# Antibody variants against a Bacillales helix-turn-helix protein

The target is an HTH cro/C1-type domain-containing protein from Bacillales, and the sequence here may be just one domain of it.

Target sequence: MENMQLAQRIRAFRKLKGFTQQELAEKSGVSLALLGAVERGNRRADEQMLTKIAQCLGISLAELKSDL

The site lies mainly along the helix from Q8 to K17 and the loop at G18. It mixes positively charged side chains with the nonpolar A12, F13 and L16.

Starting antibody Fv: VH: EVQLVESGGGLVQPGGSLRLSCAASGFTFSTFTMNWVRQAPGKGLEWVGEIKNESFNYTTHYAESVKGRFTISRDDSKNSLYLQMNSLKTEDTAVYYCARQVSRYLVMLGLDNGEDPWGQGTTVTVSS VL: DIVMTQTPLSLSVTPGQPASISCKSSQSVLDSDGLNLLNWVLQKPGQSPQRLIYEATYVLSGVPDRFSGSGSGTDFTLKISRVEAEDVGVYYCMQTLTPSTFGQGTKLEIK

Computed backbone of the complex, before any changes:
């Protein structure tokens, strides 16, 4: 799957919802280092991580992963 | 079609009050930061202020020239943006436009198709 | 407030020739993500404003491809590769780091 496209979507939704990386990391239980690396496309996010992120952003996992 | 329509302009005396409205249609209004921009007769464009969306707690910001006198609000259930203008001065005479935020993030997520709606404007004249 | 300074304030261009407008900001208009929050707005005679370019280089839907933007930080340029009669109007740069501010405008006329 397009890792960089997903990384960009995570950042875009985070910015749209008004979270800093630190705030999203804290609320989702994902380390700040890991979230940063995922958003830069340097690490692949697994399904569990994506589920936590989507829940904190108030969107479905399908929305987070979906093409538009 | 994506549209913004301003209304509520008119003639008012200095020290008076007026409330402008901006009706939005054709897009998900609640997602966008909204702005007021004005243009005095024969002059350039001047930003008046903004109101952010619910995710940013509807935070407002104002140009120094209007701070303390103007209040921006919105009603997402009515797709409407408002500008309450108090203690009006002759220098507030202008055409007032509402305008929608544009952002790479909104385009990337498919929430904005690269459109840039501006209304026709509503004229406020502050004169004795 | 960030002061936006446009040069020139007035242009007279022969149709088919290129045009270039400069915009300088008193402070960087880069946001925390490294995005240049700089817009170009055109107001044609008797009309409402229309945004041509956002984030320095991104062209809005329906804007002809002869328009392009460049620059970063404090120095920005709008270029029209071949000016047409319909391009007449006043061009504003606008930065959107809150509080937003406009340049003075550049009036483009056909020679």
């Amino acid at each position: 799957m397009e890792n960089m496209q997903l990384a960009q979507r995570i950042r875009a939704f985070r910015k749209l919802k008004g979270f800093t990386q630190q705030e999203l990391a804290e609320k989702s239980g994902v380390s700040l280092a890991l979230l940063g690396a995922v958003e830069r496309g340097n690490r692949r996010a697994d399904e569990q991580m994506l589920t936590k992120i989507a829940q904190c952003l108030g969107i479905s996992l399908a929305e987070l992963k979906s093409d538009l | 079609e994506v549209q913004l329509v301003e209304s509520g302009g008119g003639l008012v005396q200095p020290g008076g009050s007026l409330r402008l409205s901006c009706a939005a249609s054709g897009f998900t209004f609640s997602t966008f930061t909204m702005n007021w921009v004005r243009q005095a007769p024969g002059k350039g464009l001047e930003w008046v202020g903004e109101i952010k969306n619910e995710s940013f707690n509807y935070t407002t910001h104002y140009a120094e020239s209007v701070k303390g006198r103007f209040t921006i609000s919105r009603d997402d259930s009515k797709n409407s943006l408002y500008l309450q203008m108090n203690s009006l001065k002759t220098e507030d005479t202008a055409v007032y436009y509402c305008a929608r935020q544009v952002s790479r993030y909104l385009v990337m997520l498919g929430l904005d198709n690269g459109e840039d709606p501006w209304g026709q404007g509503t004229t406020v004249t502050v004169s004795s | 407030d960030i002061v936006m300074t446009q040069t020139p304030l007035s242009l007279s261009v022969t149709p088919g020739q290129p045009a270039s407008i400069s915009c300088k900001s008193s402070q960087s208009v880069l946001d925390s993500d490294g995005l240049n929050l700089l817009n170009w707005v055109l107001q044609k005679p008797g009309q409402s404003p229309q945004r041509l370019i956002y984030e320095a280089t991104y062209v809005l839907s329906g804007v002809p491809d002869r328009f392009s933007g460049s620059g970063s930080g404090t120095d920005f340029t709008l270029k029209i590769s071949r000016v047409e009669a319909e391009d007449v109007g006043v061009y504003y740069c606008m930065q959107t780091l809150t509080p937003s501010t406009f340049g003075q405008g550049t009036k483009l006329e056909i020679k």

Binder residues carry HC or LC, for heavy or light chain, and unprefixed residues are the target's. Numbering is sequential along each chain. Every structure and binding outcome here is computed by a model, not measured. Each round mutates the best design so far, which we call the parent.

## Round 1: HC S55Y and HC L109W

We begin by enlarging two side chains: HC S55, which rests against K17, and HC L109, which lies on R9, A12 and F13. The variant is much less likely to bind, by the model. It has no reliable pose, so crowding is only a guess. We keep the starting design.

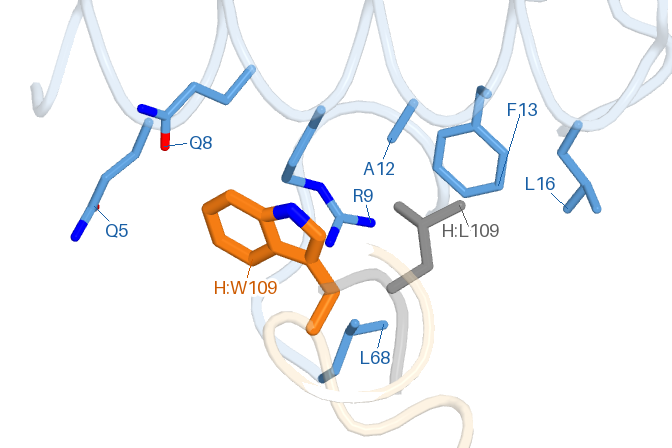
HC L109W laid onto the parent's pose, with the old side chain gray, the new one orange and target residues, including R9, A12 and F13, blue. These views use one predicted model apiece and draw its polar contacts as dashes; the text counts only contacts that most of the models share.

## Round 2: HC M108N and LC S32Y

HC M108, in CDR-H3, contacts Q8, while LC S32, in CDR-L1, just grazes K15. Together these mutations are predicted to diminish binding sharply. The model cannot place the antibody with confidence. Lost nonpolar packing or the tyrosine's bulk could be responsible.

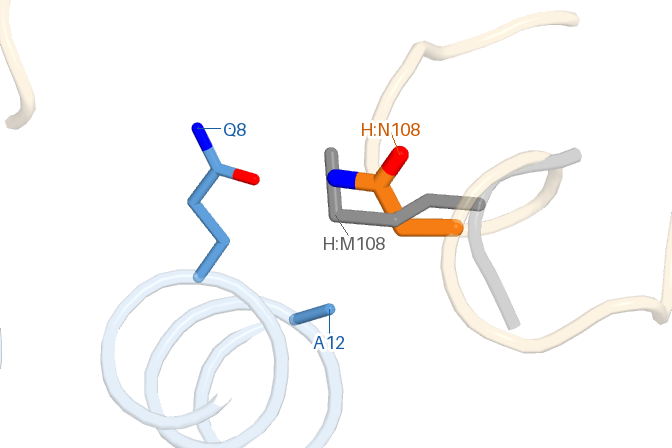
HC M108N beside target Q8 and A12.

## Round 3: HC M108A and HC L111I

Now HC M108, against Q8, shrinks to alanine, and HC L111, which brushes L16, becomes its isomer. Binding is predicted to be weaker. No dependable pose emerges, though alanine may be too short to replace the methionine's contact.

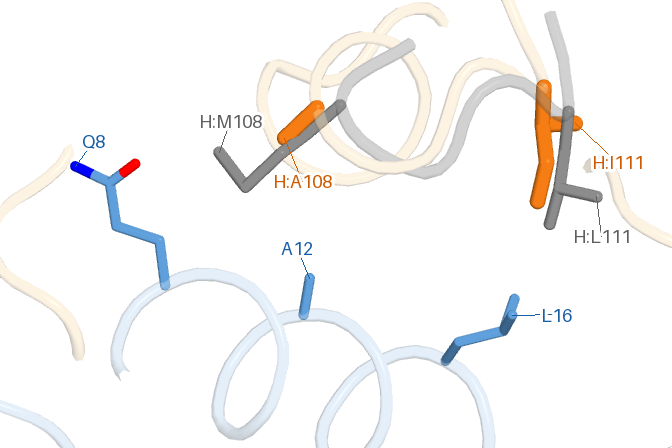
HC M108A and HC L111I with target Q8, A12 and L16.

## Round 4: LC D33Y

LC D33 lies against K15 and forms a salt bridge with it. With tyrosine there, the model finds the antibody far less likely to bind. The new geometry is uncertain, but trading a compact acid for a large neutral ring removes the charge pairing, a plausible cause.

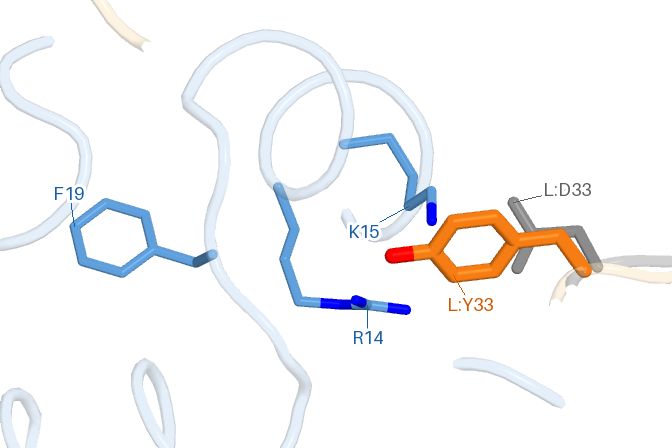
LC D33Y laid onto the parent's pose, near target R14, K15 and F19.

## Round 5: HC L109V and LC L35D

HC L109, on R9, A12 and F13, loses a carbon, and LC L35, which has no stable target contact, becomes an acid. The pair is predicted to boost binding, and this variant becomes the parent.

HC V109 sits on F13 and L16. LC D35 forms a salt bridge with K15, as does LC D31, while LC D33 gains one with R14 but comes near the like-charged E39. Gathering acids around K15 probably helps, although we cannot separate the two mutations.

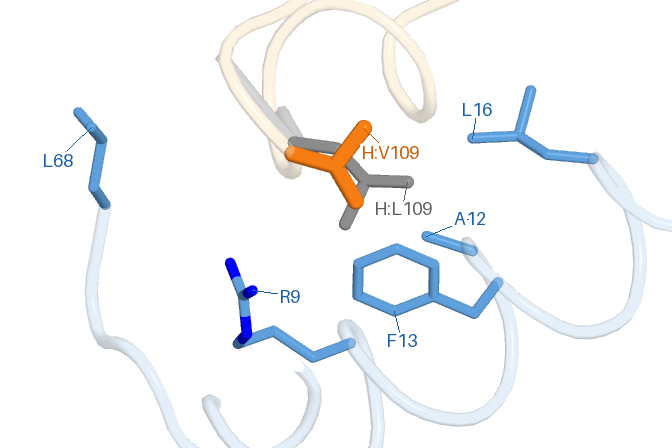
HC L109V among target R9, A12, F13 and L16.

## Round 6: HC F56W and HC L106I

HC F56, in CDR-H2, covers G18, and HC L106 touches L16. With tryptophan and isoleucine in their places, the design is predicted to bind more weakly.

The pose shifts, and HC W56 meets F19 and E23 instead. HC I106 still touches L16, but HC V109 loses that contact, and LC D33 no longer nestles against K15. Perhaps the larger ring fits poorly over the glycine and displaces the antibody.

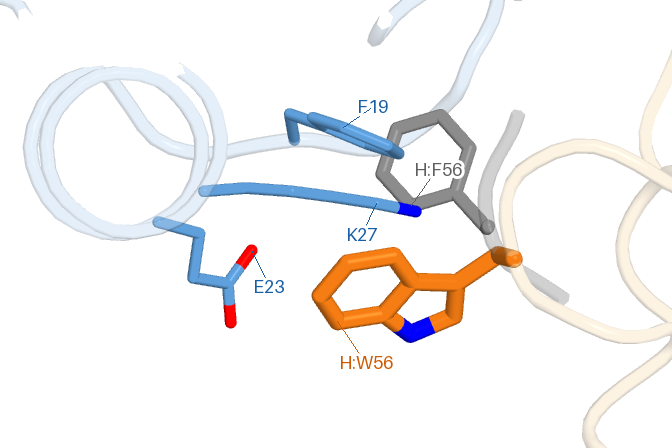
HC F56W near target F19, E23 and K27, with the parent laid onto the new pose.

## Round 7: HC S55V and LC D33Q

HC S55, beside K17, becomes valine. Glutamine replaces LC D33, which pairs with R14 and K15 and has a backbone hydrogen bond with R11. The combination is predicted to diminish binding.

HC V55 stays on K17. LC Q33 touches K15 and hydrogen bonds to R11 and R14, but these neutral contacts may not repay the lost salt bridges.

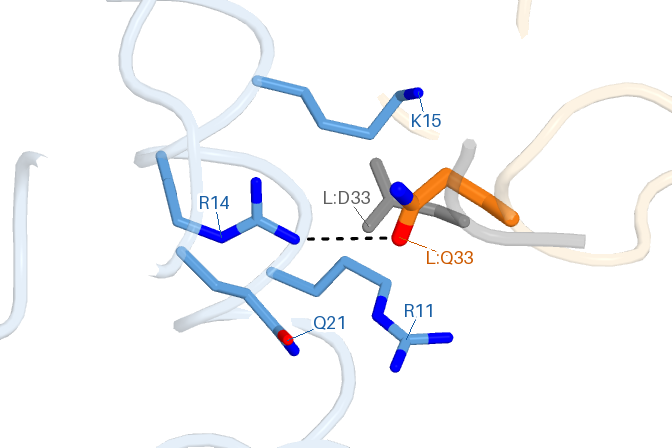
LC D33Q with target R11, R14 and K15.

## Round 8: HC Y105I and LC D33Y

HC Y105 spreads across R11, A12, K15 and L16. It becomes isoleucine, while LC D33, the partner of R14 and K15, again becomes tyrosine. By the model, binding is much less likely, and no pose is trustworthy. Since LC D33Y is harmful alone in round 4, we learn little about the isoleucine.

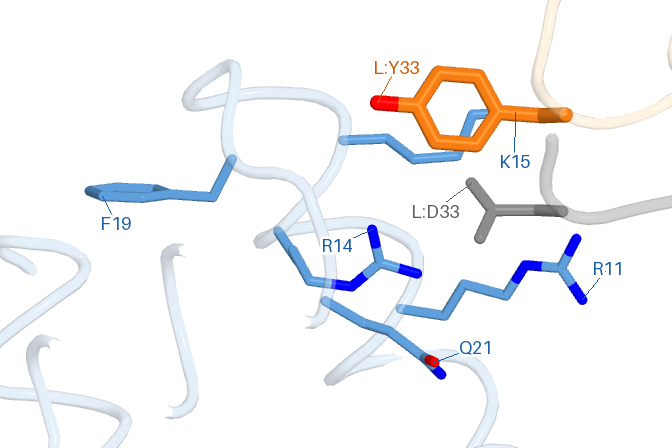
LC D33Y facing target R11, R14 and K15.

## Round 9: HC F56K and LC D35L

Lysine replaces HC F56 over G18, and LC D35, paired with K15, returns to leucine. This variant is predicted to bind far more weakly.

HC K56 touches K17 and G18 and forms a salt bridge with E23. LC L35 contacts K15 without a charge to offer. The new bridge apparently cannot make up for losing the ring, the acid, or both.

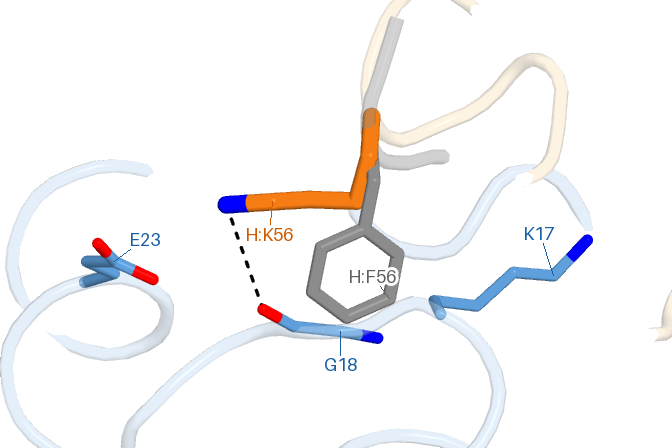
HC F56K near target K17, G18 and E23, with the parent laid onto the new pose.

## Round 10: HC T31L

HC T31, in CDR-H1, touches L16 in the starting design but has no lasting contact in this parent. Leucine leaves predicted binding about the same. It finds no steady partner either, which likely explains the indifference, although HC V109 loses its L16 contact. We keep threonine.

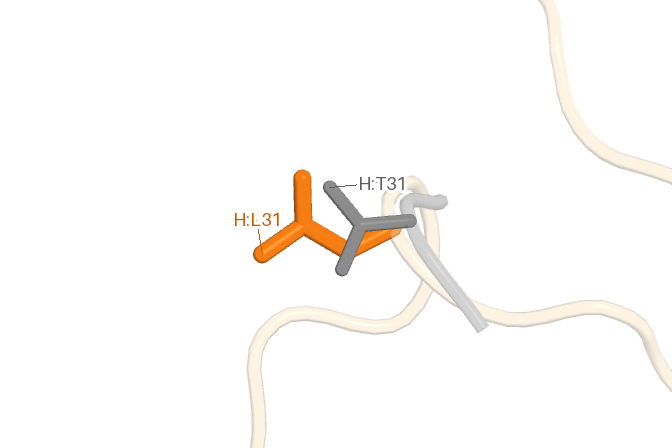
HC T31L, with no target residue close enough to draw.

## Round 11: HC Y105R

Here HC Y105, lying across R11, A12, K15 and L16, changes alone. Arginine makes the antibody much less likely to bind, by the model, and its placement is unresolved. We can infer two costs: losing a broad aromatic surface, and bringing positive charge toward R11 and K15.

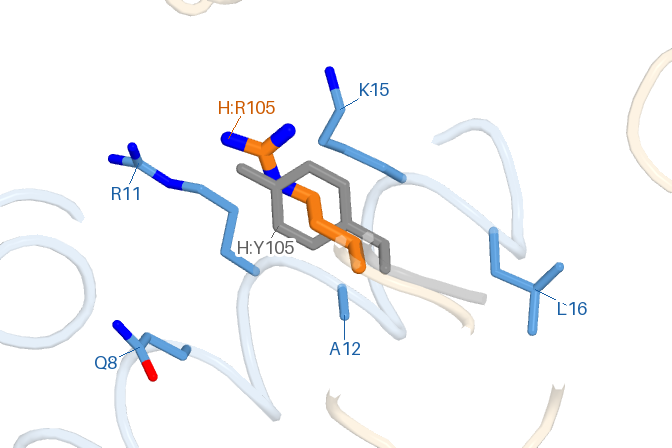
HC Y105R with target R11, A12, K15 and L16.

## Round 12: HC M108I

In this parent, HC M108 touches Q8 and makes a backbone hydrogen bond with R9. The isoleucine variant is predicted to bind more tightly, and we carry it forward.

HC I108 lies against Q8, R9 and A12. Its compact, beta-branched shape probably fits this stretch of helix better than flexible methionine does.

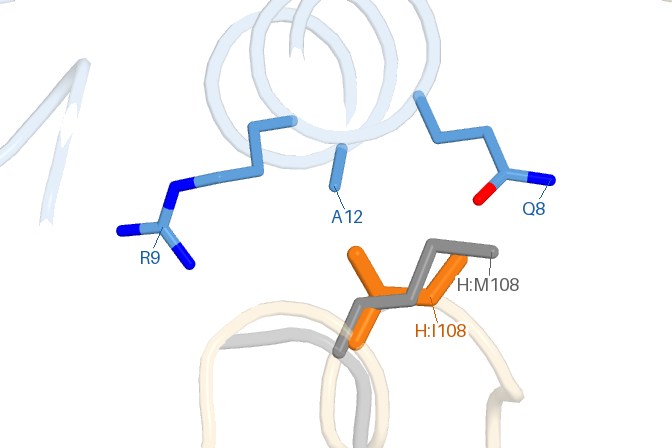
HC M108I against target Q8, R9 and A12.

## Round 13: HC Y105G and LC D31I

Glycine takes away the HC Y105 ring that covers R11, A12, K15 and L16, and isoleucine replaces LC D31, a salt bridge partner of K15. The model rates binding as far less likely and settles on no clear pose. Lost packing, a floppier loop and lost charge could each contribute.

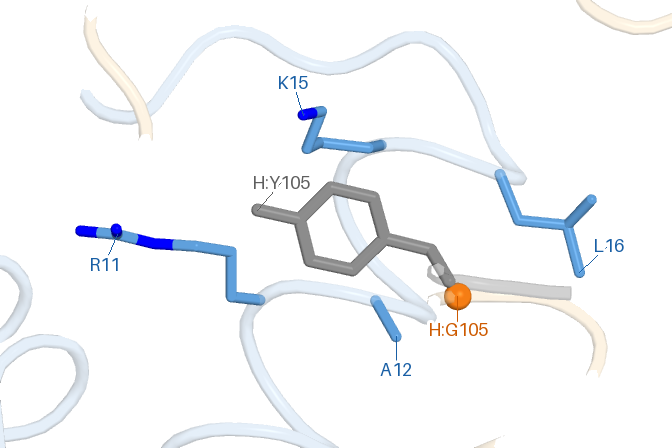
HC Y105G beside target R11, A12, K15 and L16.

## Round 14: HC V109T and LC D33E

HC V109, on F13 and L16, trades a methyl for a hydroxyl. LC D33, paired with R14 and K15, grows by one carbon. The prediction is weaker binding.

HC T109 touches A12, F13 and L16. LC E33 now bridges to R11 and R14, and both it and LC D35 lack a salt bridge with K15. The longer acid may disturb that cluster, or the hydroxyl may suit the nonpolar patch poorly.

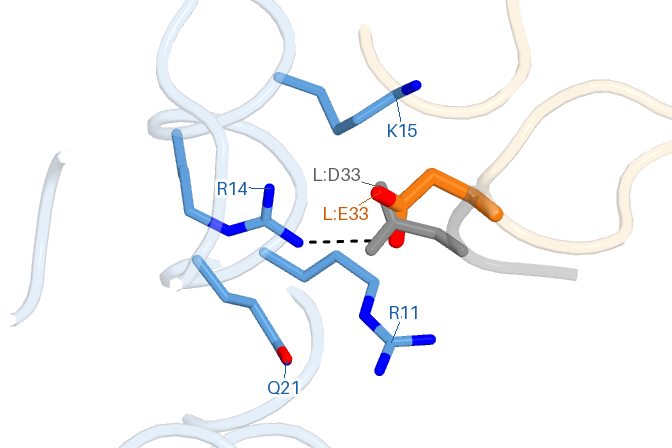
LC D33E among target R11, R14 and K15.

## Round 15: HC F56V and HC I108L

HC F56, on G18, becomes valine, and HC I108, on Q8, R9 and A12, becomes leucine. These mutations are predicted to diminish binding greatly.

HC V56 still meets G18, but HC L108 only skims Q8 and R9, and HC V109 leaves L16. HC N53 and HC S55 gain hydrogen bonds to the backbone of L16 and K17, respectively. Poorer packing seems to outweigh those bonds.

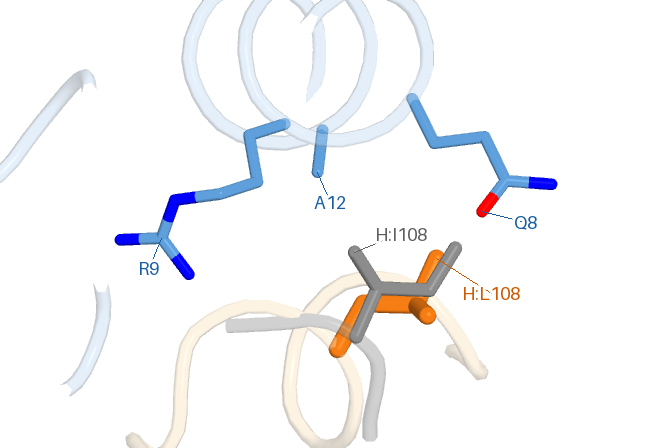
HC I108L with target Q8, R9 and A12.

## Round 16: HC S55F and HC V109L

HC S55, against K17, becomes aromatic, and HC V109, on F13 and L16, returns to leucine. The resulting antibody is predicted to bind more tightly and takes over as parent.

HC F55 rests on K17, and HC L109 reaches A12 as well as F13 and L16. HC L106 loses its packing with L16, as LC D33 does with K15. A ring along the lysine's carbon chain, fuller coverage of the nonpolar patch, or both may explain the gain.

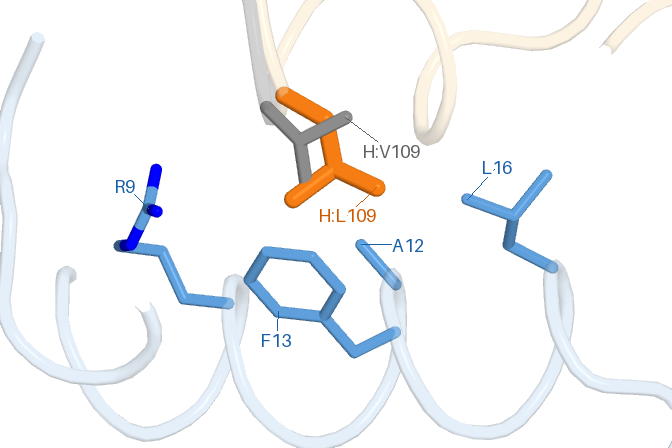
HC V109L facing target A12, F13 and L16.

## Round 17: HC F55L

HC F55, resting on K17, changes alone to leucine. This is predicted to diminish binding, so phenylalanine stays. HC L55 also touches K17, so the contacts do not explain the difference. A flat ring may simply offer the lysine more surface.

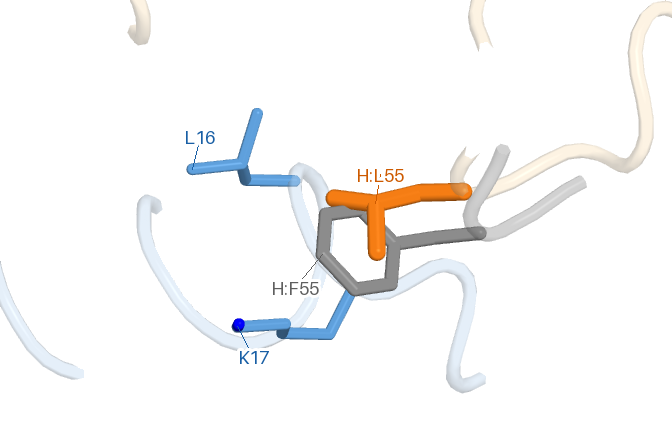
HC F55L beside target L16 and K17.

## The design with HC S55F, HC M108I and LC L35D

The best of the series is the round 16 variant. It differs from the start at these three positions, has a confidently modelled interface, and is predicted to bind far more tightly.

Its sequence: VH: EVQLVESGGGLVQPGGSLRLSCAASGFTFSTFTMNWVRQAPGKGLEWVGEIKNEFFNYTTHYAESVKGRFTISRDDSKNSLYLQMNSLKTEDTAVYYCARQVSRYLVILGLDNGEDPWGQGTTVTVSS VL: DIVMTQTPLSLSVTPGQPASISCKSSQSVLDSDGDNLLNWVLQKPGQSPQRLIYEATYVLSGVPDRFSGSGSGTDFTLKISRVEAEDVGVYYCMQTLTPSTFGQGTKLEIK

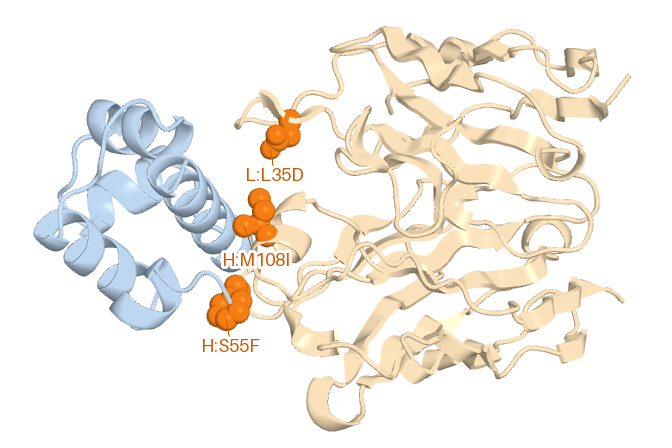
The whole final complex, with the target pale blue, the binder pale orange and side chains that differ from the start as orange spheres.

## What this target wants from a binder

The predictions favor aromatic and nonpolar side chains along the helix: HC Y105 across R11, A12 and K15, HC I108 against Q8, R9 and A12, and HC L109 on A12, F13 and L16. Single mutations support tyrosine over arginine at HC 105 and isoleucine over methionine at HC 108. Both leucine and valine at HC 109 appear in improved designs.

They also favor short acids facing the target's positive charges. LC D31, LC D33 and LC D35 surround K15, and LC D33 reaches R14 too. Where the helix ends, they favor HC F55 on K17 and HC F56 over G18, though the evidence for HC F56 comes only from paired mutations.

The clearest things to avoid, by the model, are arginine at HC 105, tyrosine at LC 33 and, less severely, leucine in place of HC F55. Paired mutations argue more tentatively against neutralizing the light chain acids, lengthening LC D33, putting alanine, asparagine or leucine at HC 108, and making HC 109 polar or very bulky.